The starting design is an antibody Fv that sits against the sulfur carrier protein ThiS from Bacillales, holding it through the heavy-chain loops. Every structure and outcome described here is a model's prediction, with no experiment behind it.

Target sequence: MNLIINSDEVLVDDAVSTVADLLSYFELDQKVAIVELNRVILEKSKHADARLANGDVVEIVHFVGGG

Starting design: VH: QVQLVQSGAEVKKPGSSVKVSCKASGGSFRPFNYSWVRQAPGQGLEWMGGITPNRGTTNYAQKFQGRVTITADESTSTAYMELSSLRSEDTAVYYCARRPIIYIPGLNAFDVWGQGTLVTVSS VL: AIRMTQSPSSVSASVGDRVTITCRASQGISIDLAWYQQKPGRAPKLLISTASSLQSGVPSRFSGGGSGRGFTLTISSLQLEDFATYYCQQNYSTPLTFGQGTKVEIK

A model of the two together, with the target as the first chain:
């Protein structure tokens, strides 16, 4: 699956199907982050249910001071 | 958690080649760039090049172009660096290090390093 | 290639001292600068990314600043475990390049 993540085109493994999977893939699931999927900010509780499609646009922002 | 474990120290003669391995464990392999950085005794850090397994692309520092080959084997989560036509000034500790392939503010750097591999080139 | 120049090359300091290390890039690199600590016989350890972002587990006495071409690493109160060599490194463009290092030593 090809995604656009933080303005970069990225090929992700076939096992990645949800936003939660994507965060785990980049090893961000233990970090404080905001995820925007196709310009919609997702609550953390929605990450496991938010399915990704080819060409989806994802923005990931890491909070430095919250941790 | 994630670790980069490198192959053991090597002693080589001038004119030969060395291939150092860097096995990633405890995390994903493809979403990272794997780079090689060397350090001669008493000297600073020198980036040699890197590979992005996700794109199958390599970049080499011009100084090493033609002598270095960086590869990756996704099935074993292992990156390799081969340096040919070895000379005594190639004696150094060789590190592998990883960074994310995407730009994430606050996380754009080499966050995990291997333990280093001493390569000694002597006649 | 973007040249990274650190100053000073070495500093002699005591526990409790404030130490400031500077790093200058030969061209603008935005905030794409990292700082590493290295102790003898050890791999480098990431301290700061993107000029000022302190990595998890790094003591708060370490701080970074700057943008464009000029950057600083500050240790507000030097501890015994901080005697090491420090490197800046630009992540702006390949080839990736390091400063020559700054050795922080006792006295």
């Amino acid at each position: 699956m090809n995604l656009i993540i933080n303005s970069d085109e990225v090929l992700v493994d076939d096992a990645v199907s949800t936003v939660a999977d994507l965060l785990s893939y980049f090893e961000l699931d233990q970090k404080v982050a905001i995820v925007e999927l196709n310009r919609v900010i997702l609550e953390k509780s929605k990450h496991a249910d938010a399915r990704l499609a080819n060409g989806d646009v994802v923005e990931i922002v890491h909070f430095v001071g919250g941790g | 958690q994630v670790q980069l474990v490198q192959s053991g120290a090597e002693v080589k003669k001038p004119g030969s080649s060395v291939k150092v391995s860097c096995k990633a464990s405890g995390g994903s392999f493809r979403p990272f760039n794997y780079s090689w950085v060397r350090q001669a005794p008493g000297q600073g850090l020198e980036w040699m090049g890197g590979i992005t397994p996700n794109r199958g692309t390599t970049n080499y520092a011009q100084k090493f172009q033609g002598r270095v080959t960086i590869t990756a084997d996704e099935s074993t989560s292992t990156a390799y660096m081969e340096l040919s036509s070895l000379r005594s000034e190639d004696t150094a500790v060789y590190y592998c290090a990883r960074r994310p392939i995407i730009y994430i503010p606050g996380l754009n750097a080499f966050d995990v390093w291997g333990q280093g591999t001493l390569v000694t080139v002597s006649s | 290639a973007i040249r990274m120049t650190q100053s000073p090359s070495s500093v002699s300091a005591s526990v409790g001292d404030r130490v400031t290390i500077t790093c200058r890039a030969s061209q603008g690199i935005s905030i794409d600068l990292a700082w590493y600590q290295q102790k003898p016989g050890r791999a480098p350890k990431l301290l700061i990314s993107t000029a000022s972002s302190l990595q998890s587990g790094v003591p708060s006495r370490f701080s970074g600043g700057g943008s464009g071409r000029g950057f600083t690493l500050t240790i507000s109160s030097l501890q015994l475990e901080d005697f090491a060599t420090y490197y800046c490194q630009q992540n702006y463009s390949t080839p990736l390049t390091f400063g020559q290092g700054t050795k922080v030593e006792i006295k």

Binder residues carry H: or L: for the heavy or light chain and are numbered sequentially along each, without an antibody numbering scheme. Unprefixed residues belong to the target.

CDR-H1 lies against the helical residues Y25 and F26 and the adjoining E27, while CDR-H2 hydrogen-bonds to the strand backbone at E9 and L11. CDR-H3 spreads hydrophobic side chains over I5, F26, L28, K31 and H62. The light chain only grazes the target's tail.

The first mutant is H:S28K + H:R98L + H:I101E + L:L54R. Beforehand, H:S28 hydrogen-bonds to Y25 and E27, H:R98 forms a salt bridge with E27, H:I101 brushes D8, V10 and F26, and L:L54 brushes V64. Assessed for binding, the mutant is predicted to hold the target about as strongly as the starting design, which remains the working design. The H:R98 bridge disappears, as does one between H:R30 and D13, but L:R54 hydrogen-bonds to the G67 backbone and H:P105 gains contacts with V61 and H62. Gains and losses may roughly cancel.

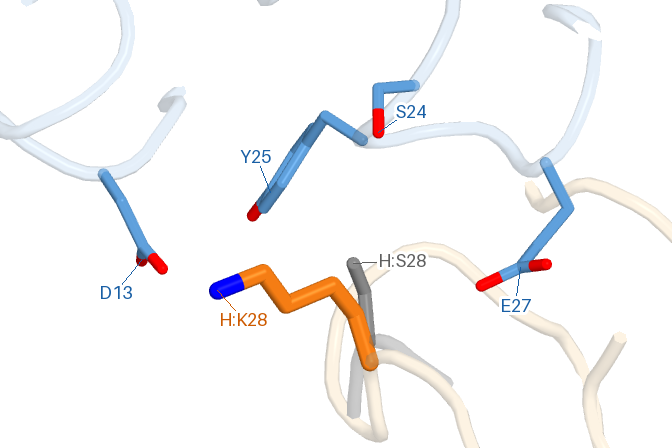
H:S28K is shown near D13, Y25 and E27, with the old side chain gray, the new one orange and target residues blue. Dashes in these pictures mark polar contacts in a single prediction; the discussion ignores those that don't recur across predictions.

H:R30K + H:L107E alters the arginine paired with D13 and the leucine resting on K31 and H62. In predicted binding, this mutant is impaired. It has no reliable placement on the target, so contacts cannot explain why. Possibly glutamate, despite the nearby K31, is a poor substitute for leucine's nonpolar surface.

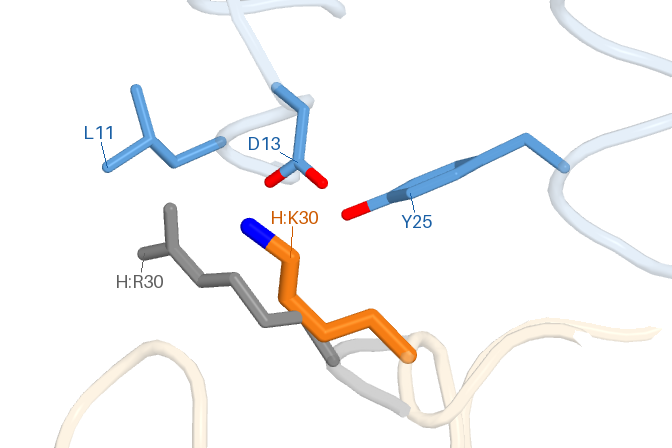
H:R30K is overlaid on the earlier design's pose, near L11, D13 and Y25.

In H:P31L + H:R55P, the outgoing proline lies against Y25 and F26, and the arginine hydrogen-bonds to the E9 backbone. It would seem that the pair leaves computed affinity lower. The resulting pose is uncertain. Leucine might crowd the helix, or the incoming proline, which cannot donate a hydrogen bond, might loosen CDR-H2's hold on the strand.

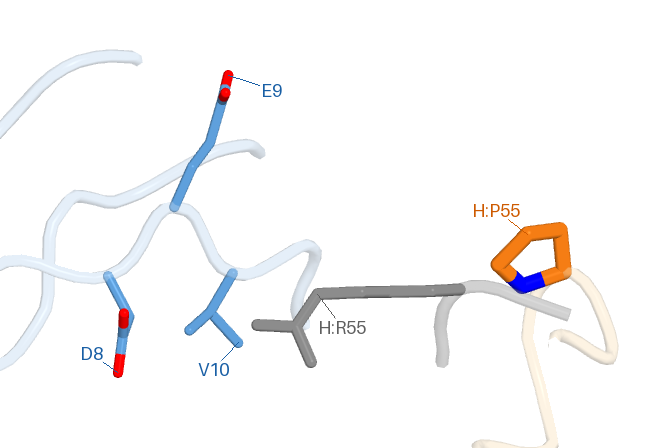
H:R55P is overlaid on the earlier design's pose, beside D8, E9 and V10.

Next, H:I102L + H:L107Q + L:S53Y replaces the isoleucine on I5 and F26, the leucine on K31 and H62, and a serine grazing V64. These changes are expected to lower affinity greatly. No dependable pose emerges, but altered branching and added polarity could both disturb the hydrophobic face of CDR-H3.

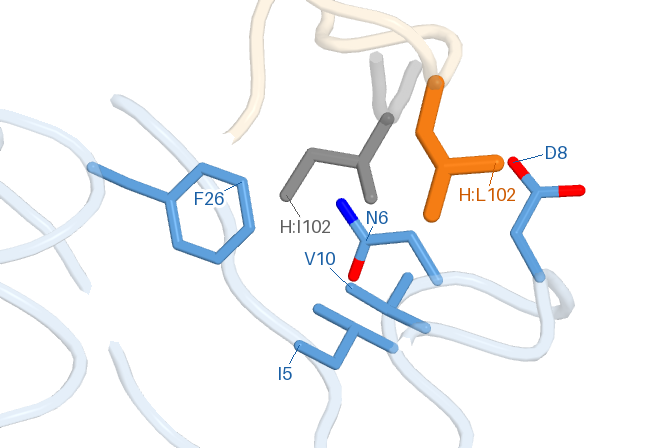
H:I102L is placed on the earlier design's pose, among I5, V10 and F26.

H:P31N + H:F32I + H:N54Y changes the proline against Y25 and F26, the phenylalanine against E27, and the asparagine bonded to the L11 backbone. The mutant is predicted to bind less strongly than the working design. Its placement is too doubtful to supply a reason, although a bulky tyrosine seems unlikely to reproduce asparagine's short reach to the backbone.

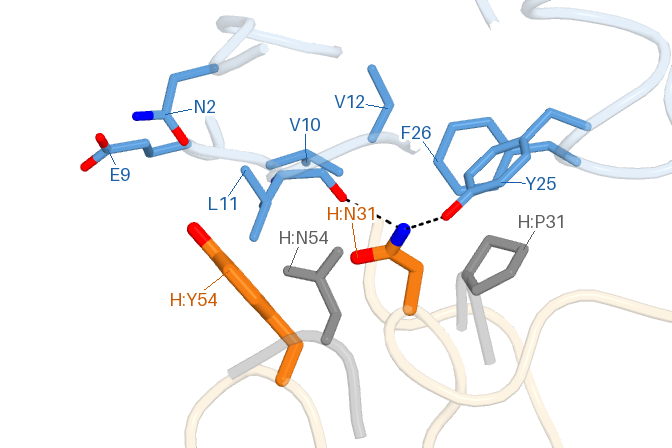
H:P31N and H:N54Y appear with V10, L11, Y25 and F26.

H:P31A + H:R55K returns to the proline on Y25 and F26 and the arginine bonded to E9. Binding-wise, the mutant is predicted to be improved, and it becomes the working design. H:A31 still touches both aromatic rings, H:K55 keeps the E9 bond and adds a salt bridge with D8, and H:I101 settles against F26. A small residue at the helix and a well-placed positive charge may both help, but their shares cannot be separated.

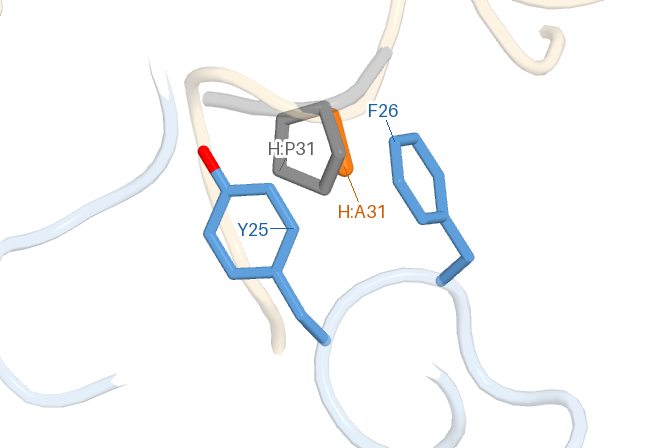
H:P31A is shown against Y25 and F26.

With H:S28F + H:P100L, the departing serine touches Y25 and hydrogen-bonds to its backbone, while the proline has no lasting target contact. The pair appears to leave modelled affinity higher, and both changes are carried forward. H:F28 lies against Y25 without the hydrogen bond, and H:L100 reaches F26. Covering more of this aromatic patch with nonpolar side chains is a plausible source of the gain.

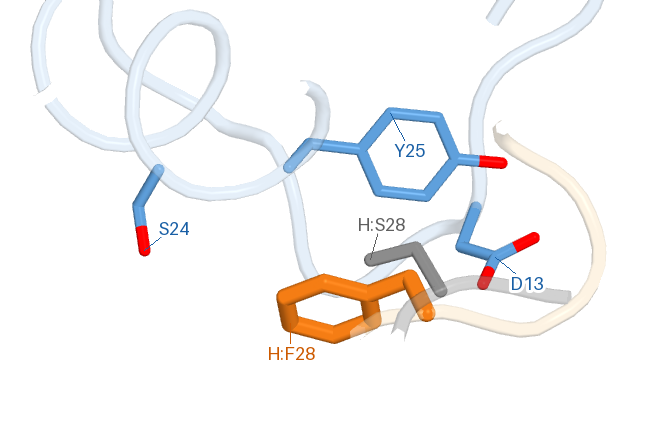
H:S28F is shown near D13, S24 and Y25.

H:R30V + H:Y103P + H:L107I involves the arginine paired with D13, a tyrosine whose backbone bonds to N6, and the leucine on K31 and H62. Together they are expected to lower affinity sharply. H:P103 keeps the N6 bond, but H:V30 only skims Y25, and H:I107 touches H62 without K31. Giving up the salt bridge and the K31 contact for little in return may be the cost.

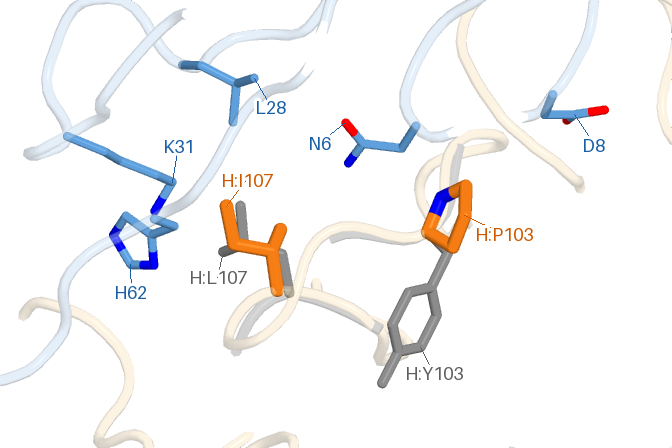
H:L107I and H:Y103P appear with N6, K31 and H62.

H:F28A + H:A31L redistributes bulk along CDR-H1, where the phenylalanine touches Y25 and the alanine touches Y25 and F26. When binding is computed, it is far weaker than for the working design. Both new residues keep those partners, but H:I101 shifts from F26 to V10. Leucine may be too large here, displacing its neighbours, while alanine probably covers less of Y25.

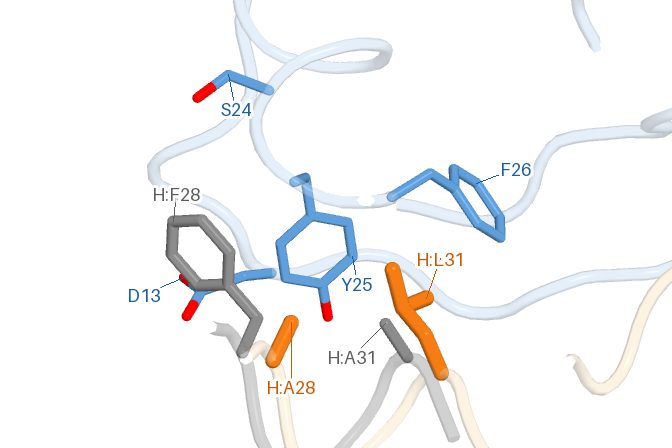
H:A31L and H:F28A appear with D13, Y25 and F26.

In H:F32G + H:N54H, the original residues lean on E27 and hydrogen-bond to the L11 backbone, respectively. Predicted binding is severely impaired. H:G32 makes no stable contact, H:H54 touches L11 without the hydrogen bond, and H:K55 loses its bridge to D8. New contacts from H:Q1 and H:V2 to E27 apparently cannot make up for weakening both loops.

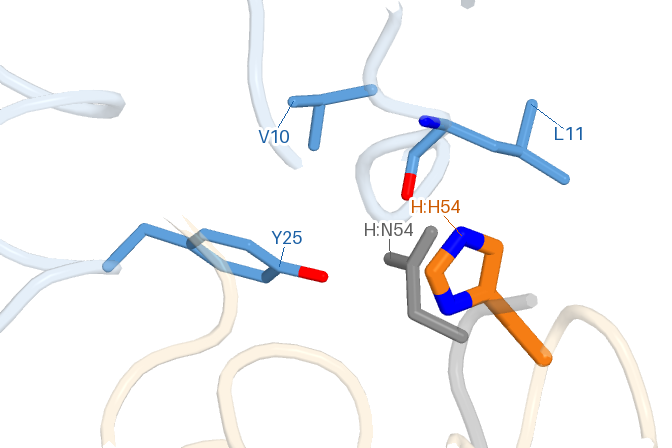
H:N54H is shown with V10, L11 and Y25.

H:G27M + H:F32L + H:Y103A + L:S53K replaces a glycine grazing E27, the phenylalanine against E27, the tyrosine bonded through its backbone to N6, and the serine near V64. This set would seem to leave predicted affinity much lower. Without a trustworthy pose the cause stays open, though removing the H:F32 ring is again part of an unfavorable combination.

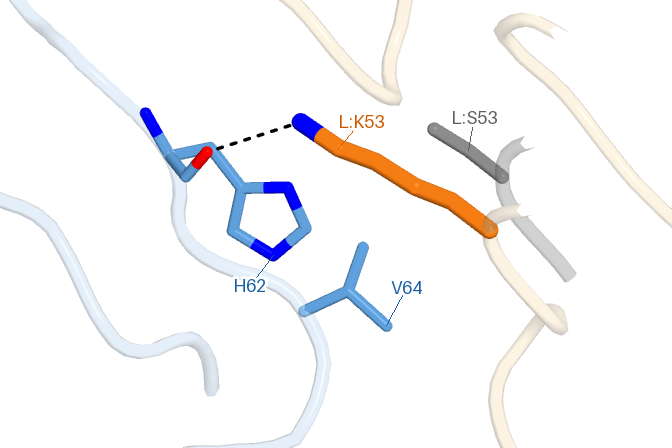
L:S53K is shown near H62 and V64.

In H:G26K + H:F28S + H:R99K, the glycine lightly touches E27, the phenylalanine rests on Y25, and the arginine has no steady partner on the target. The changes are expected to raise affinity, and all enter the working design. H:S28 regains its hydrogen bond to the Y25 backbone, while neither lysine holds the target. H:D111 also no longer sits close to E27, so relief of repulsion between acidic groups may contribute.

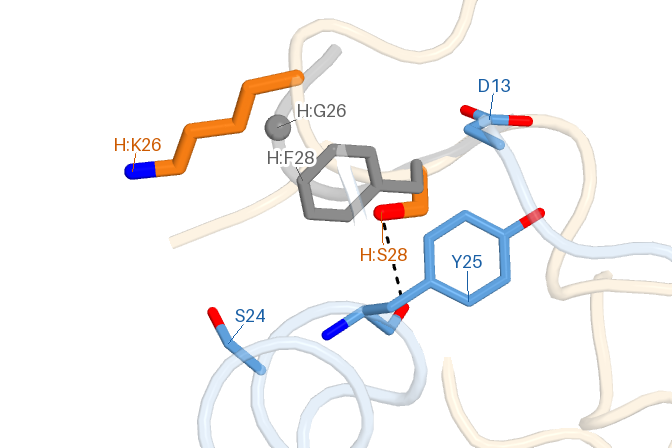
H:F28S and H:G26K appear with D13, S24 and Y25.

H:S28F + H:R30S + H:P105T + L:S53G exchanges that serine on Y25, the arginine paired with D13, and residues skimming H62 and V64. This mutant is modelled as binding more strongly than the working design and takes its place. H:F28 now covers both D13 and Y25, H:S30 hydrogen-bonds to Y25, and H:T105 and L:G53 make only glancing contacts. Shortening the arginine may give the ring room beside D13, which would make the best choice at H:28 depend on its neighbours.

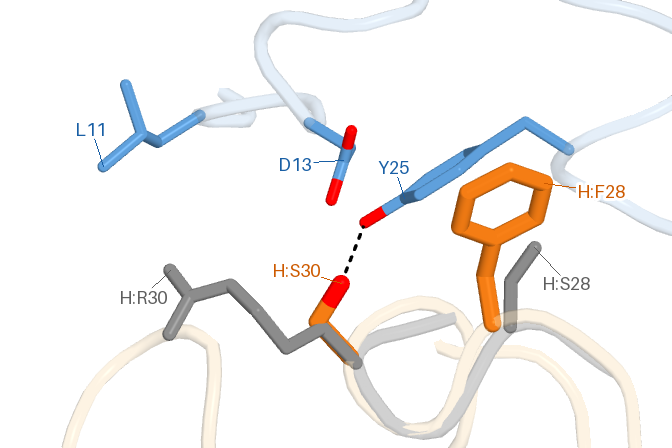
H:S28F and H:R30S appear with L11, D13 and Y25.

H:F28M + H:S30F + H:I104L alters the ring on D13 and Y25, the serine bonded to Y25, and the isoleucine against L28, I60 and H62. In computed binding, the mutant is greatly impaired. H:M28 retains only Y25, and H:F30 scarcely reaches it, whereas H:L104 keeps the isoleucine's partners. The lost contacts point toward CDR-H1, although a poorer leucine fit cannot be excluded.

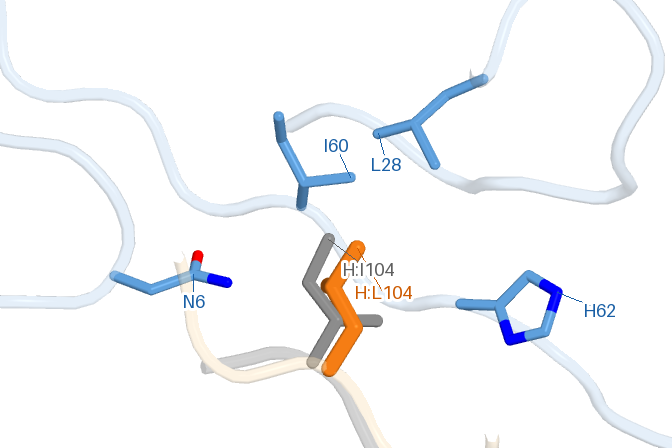
H:I104L is shown among L28, I60 and H62.

H:F28D + H:K55R + H:I102H changes the same ring, the lysine engaging D8 and E9, and the isoleucine on I5 and F26. It appears to leave modelled affinity far lower. The complex cannot be placed with confidence, so any explanation rests on chemistry: aspartate could repel D13, and histidine brings polarity into a hydrophobic patch.

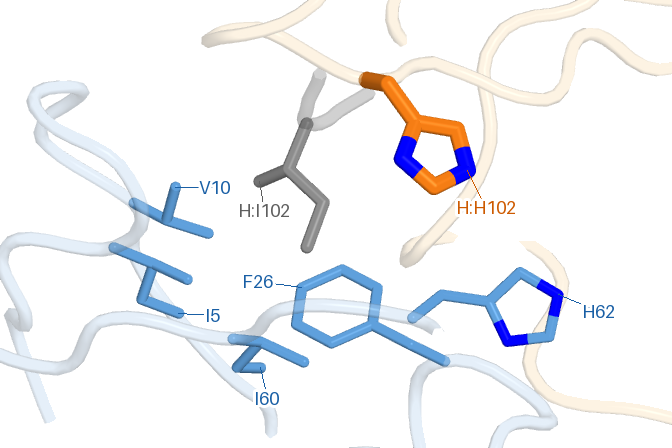
H:I102H is overlaid on the earlier design's pose, near I5, F26 and I60.

H:F28Y + L:L54Y puts tyrosines in place of the phenylalanine on D13 and Y25 and a leucine that now rests on G66. The pair is expected to leave affinity about intact, and the working design stays as it is. H:Y28 keeps both partners, and L:Y54 lies against G65. Preserving the aromatic ring probably preserves the fit at the helix.

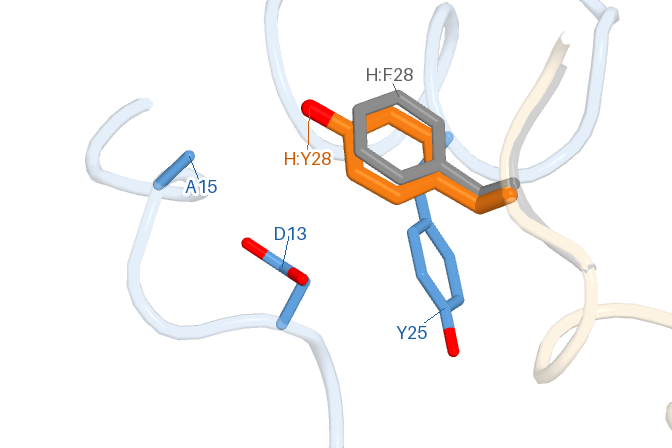
H:F28Y is shown with D13, A15 and Y25.

H:F28L + L:G53L replaces the ring on D13 and Y25 and the glycine grazing V64. The mutant is predicted to bind far less strongly than the working design. H:L28 touches Y25 but loses D13, while L:L53 presses against V64. Leucine may cover the helix site less well than a flat ring, or the added light-chain bulk may be unwelcome.

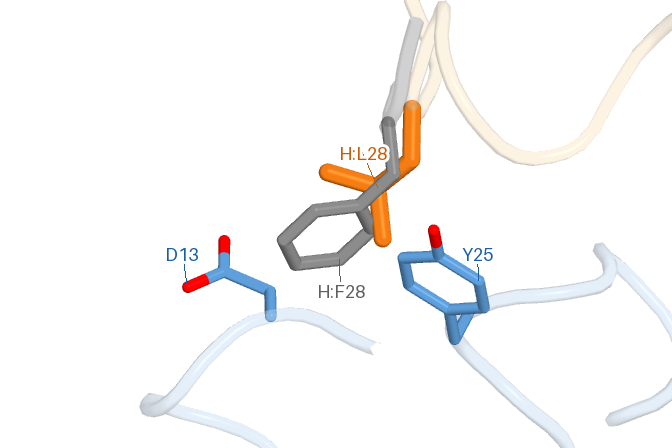
H:F28L is shown beside D13 and Y25.

The best design overall is therefore the starting Fv with H:G26K + H:S28F + H:R30S + H:P31A + H:R55K + H:R99K + H:P100L + H:P105T + L:S53G. Its interface is confidently modelled, and its predicted binding is far better than at the start.

Final design: VH: QVQLVQSGAEVKKPGSSVKVSCKASKGFFSAFNYSWVRQAPGQGLEWMGGITPNKGTTNYAQKFQGRVTITADESTSTAYMELSSLRSEDTAVYYCARKLIIYITGLNAFDVWGQGTLVTVSS VL: AIRMTQSPSSVSASVGDRVTITCRASQGISIDLAWYQQKPGRAPKLLISTASGLQSGVPSRFSGGGSGRGFTLTISSLQLEDFATYYCQQNYSTPLTFGQGTKVEIK

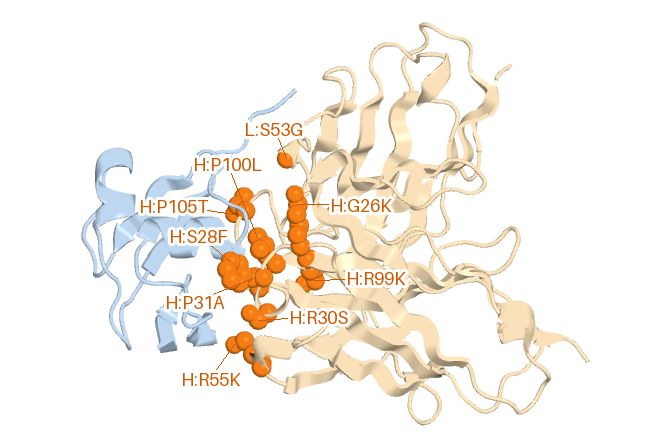
The whole final complex has the target in pale blue and the binder in pale orange, with side chains that differ from the start as orange spheres.

Because every mutant combines changes, the preferences at single positions are inferences. The predictions favor close coverage of Y25 and F26: an aromatic ring at H:28 when paired with a small hydrogen-bonding residue at H:30, a small side chain at H:31, and aliphatic residues at H:100 through H:102. H:I104 and H:L107 extend that nonpolar surface toward I60 and H62. Around it, the favored design pairs H:K55 with D8 and H:R98 with E27, rests H:F32 on E27, and hydrogen-bonds H:N54 to L11 and the H:Y103 backbone to N6. The light chain stays peripheral.

The predictions discourage bulk at H:31, polar or charged residues at H:102 and H:107, and removal of the H:F32 ring or the H:N54 hydrogen bond. They allow the salt bridge to D13 to go when other contacts replace it, as when H:F28 and H:S30 close in around Y25.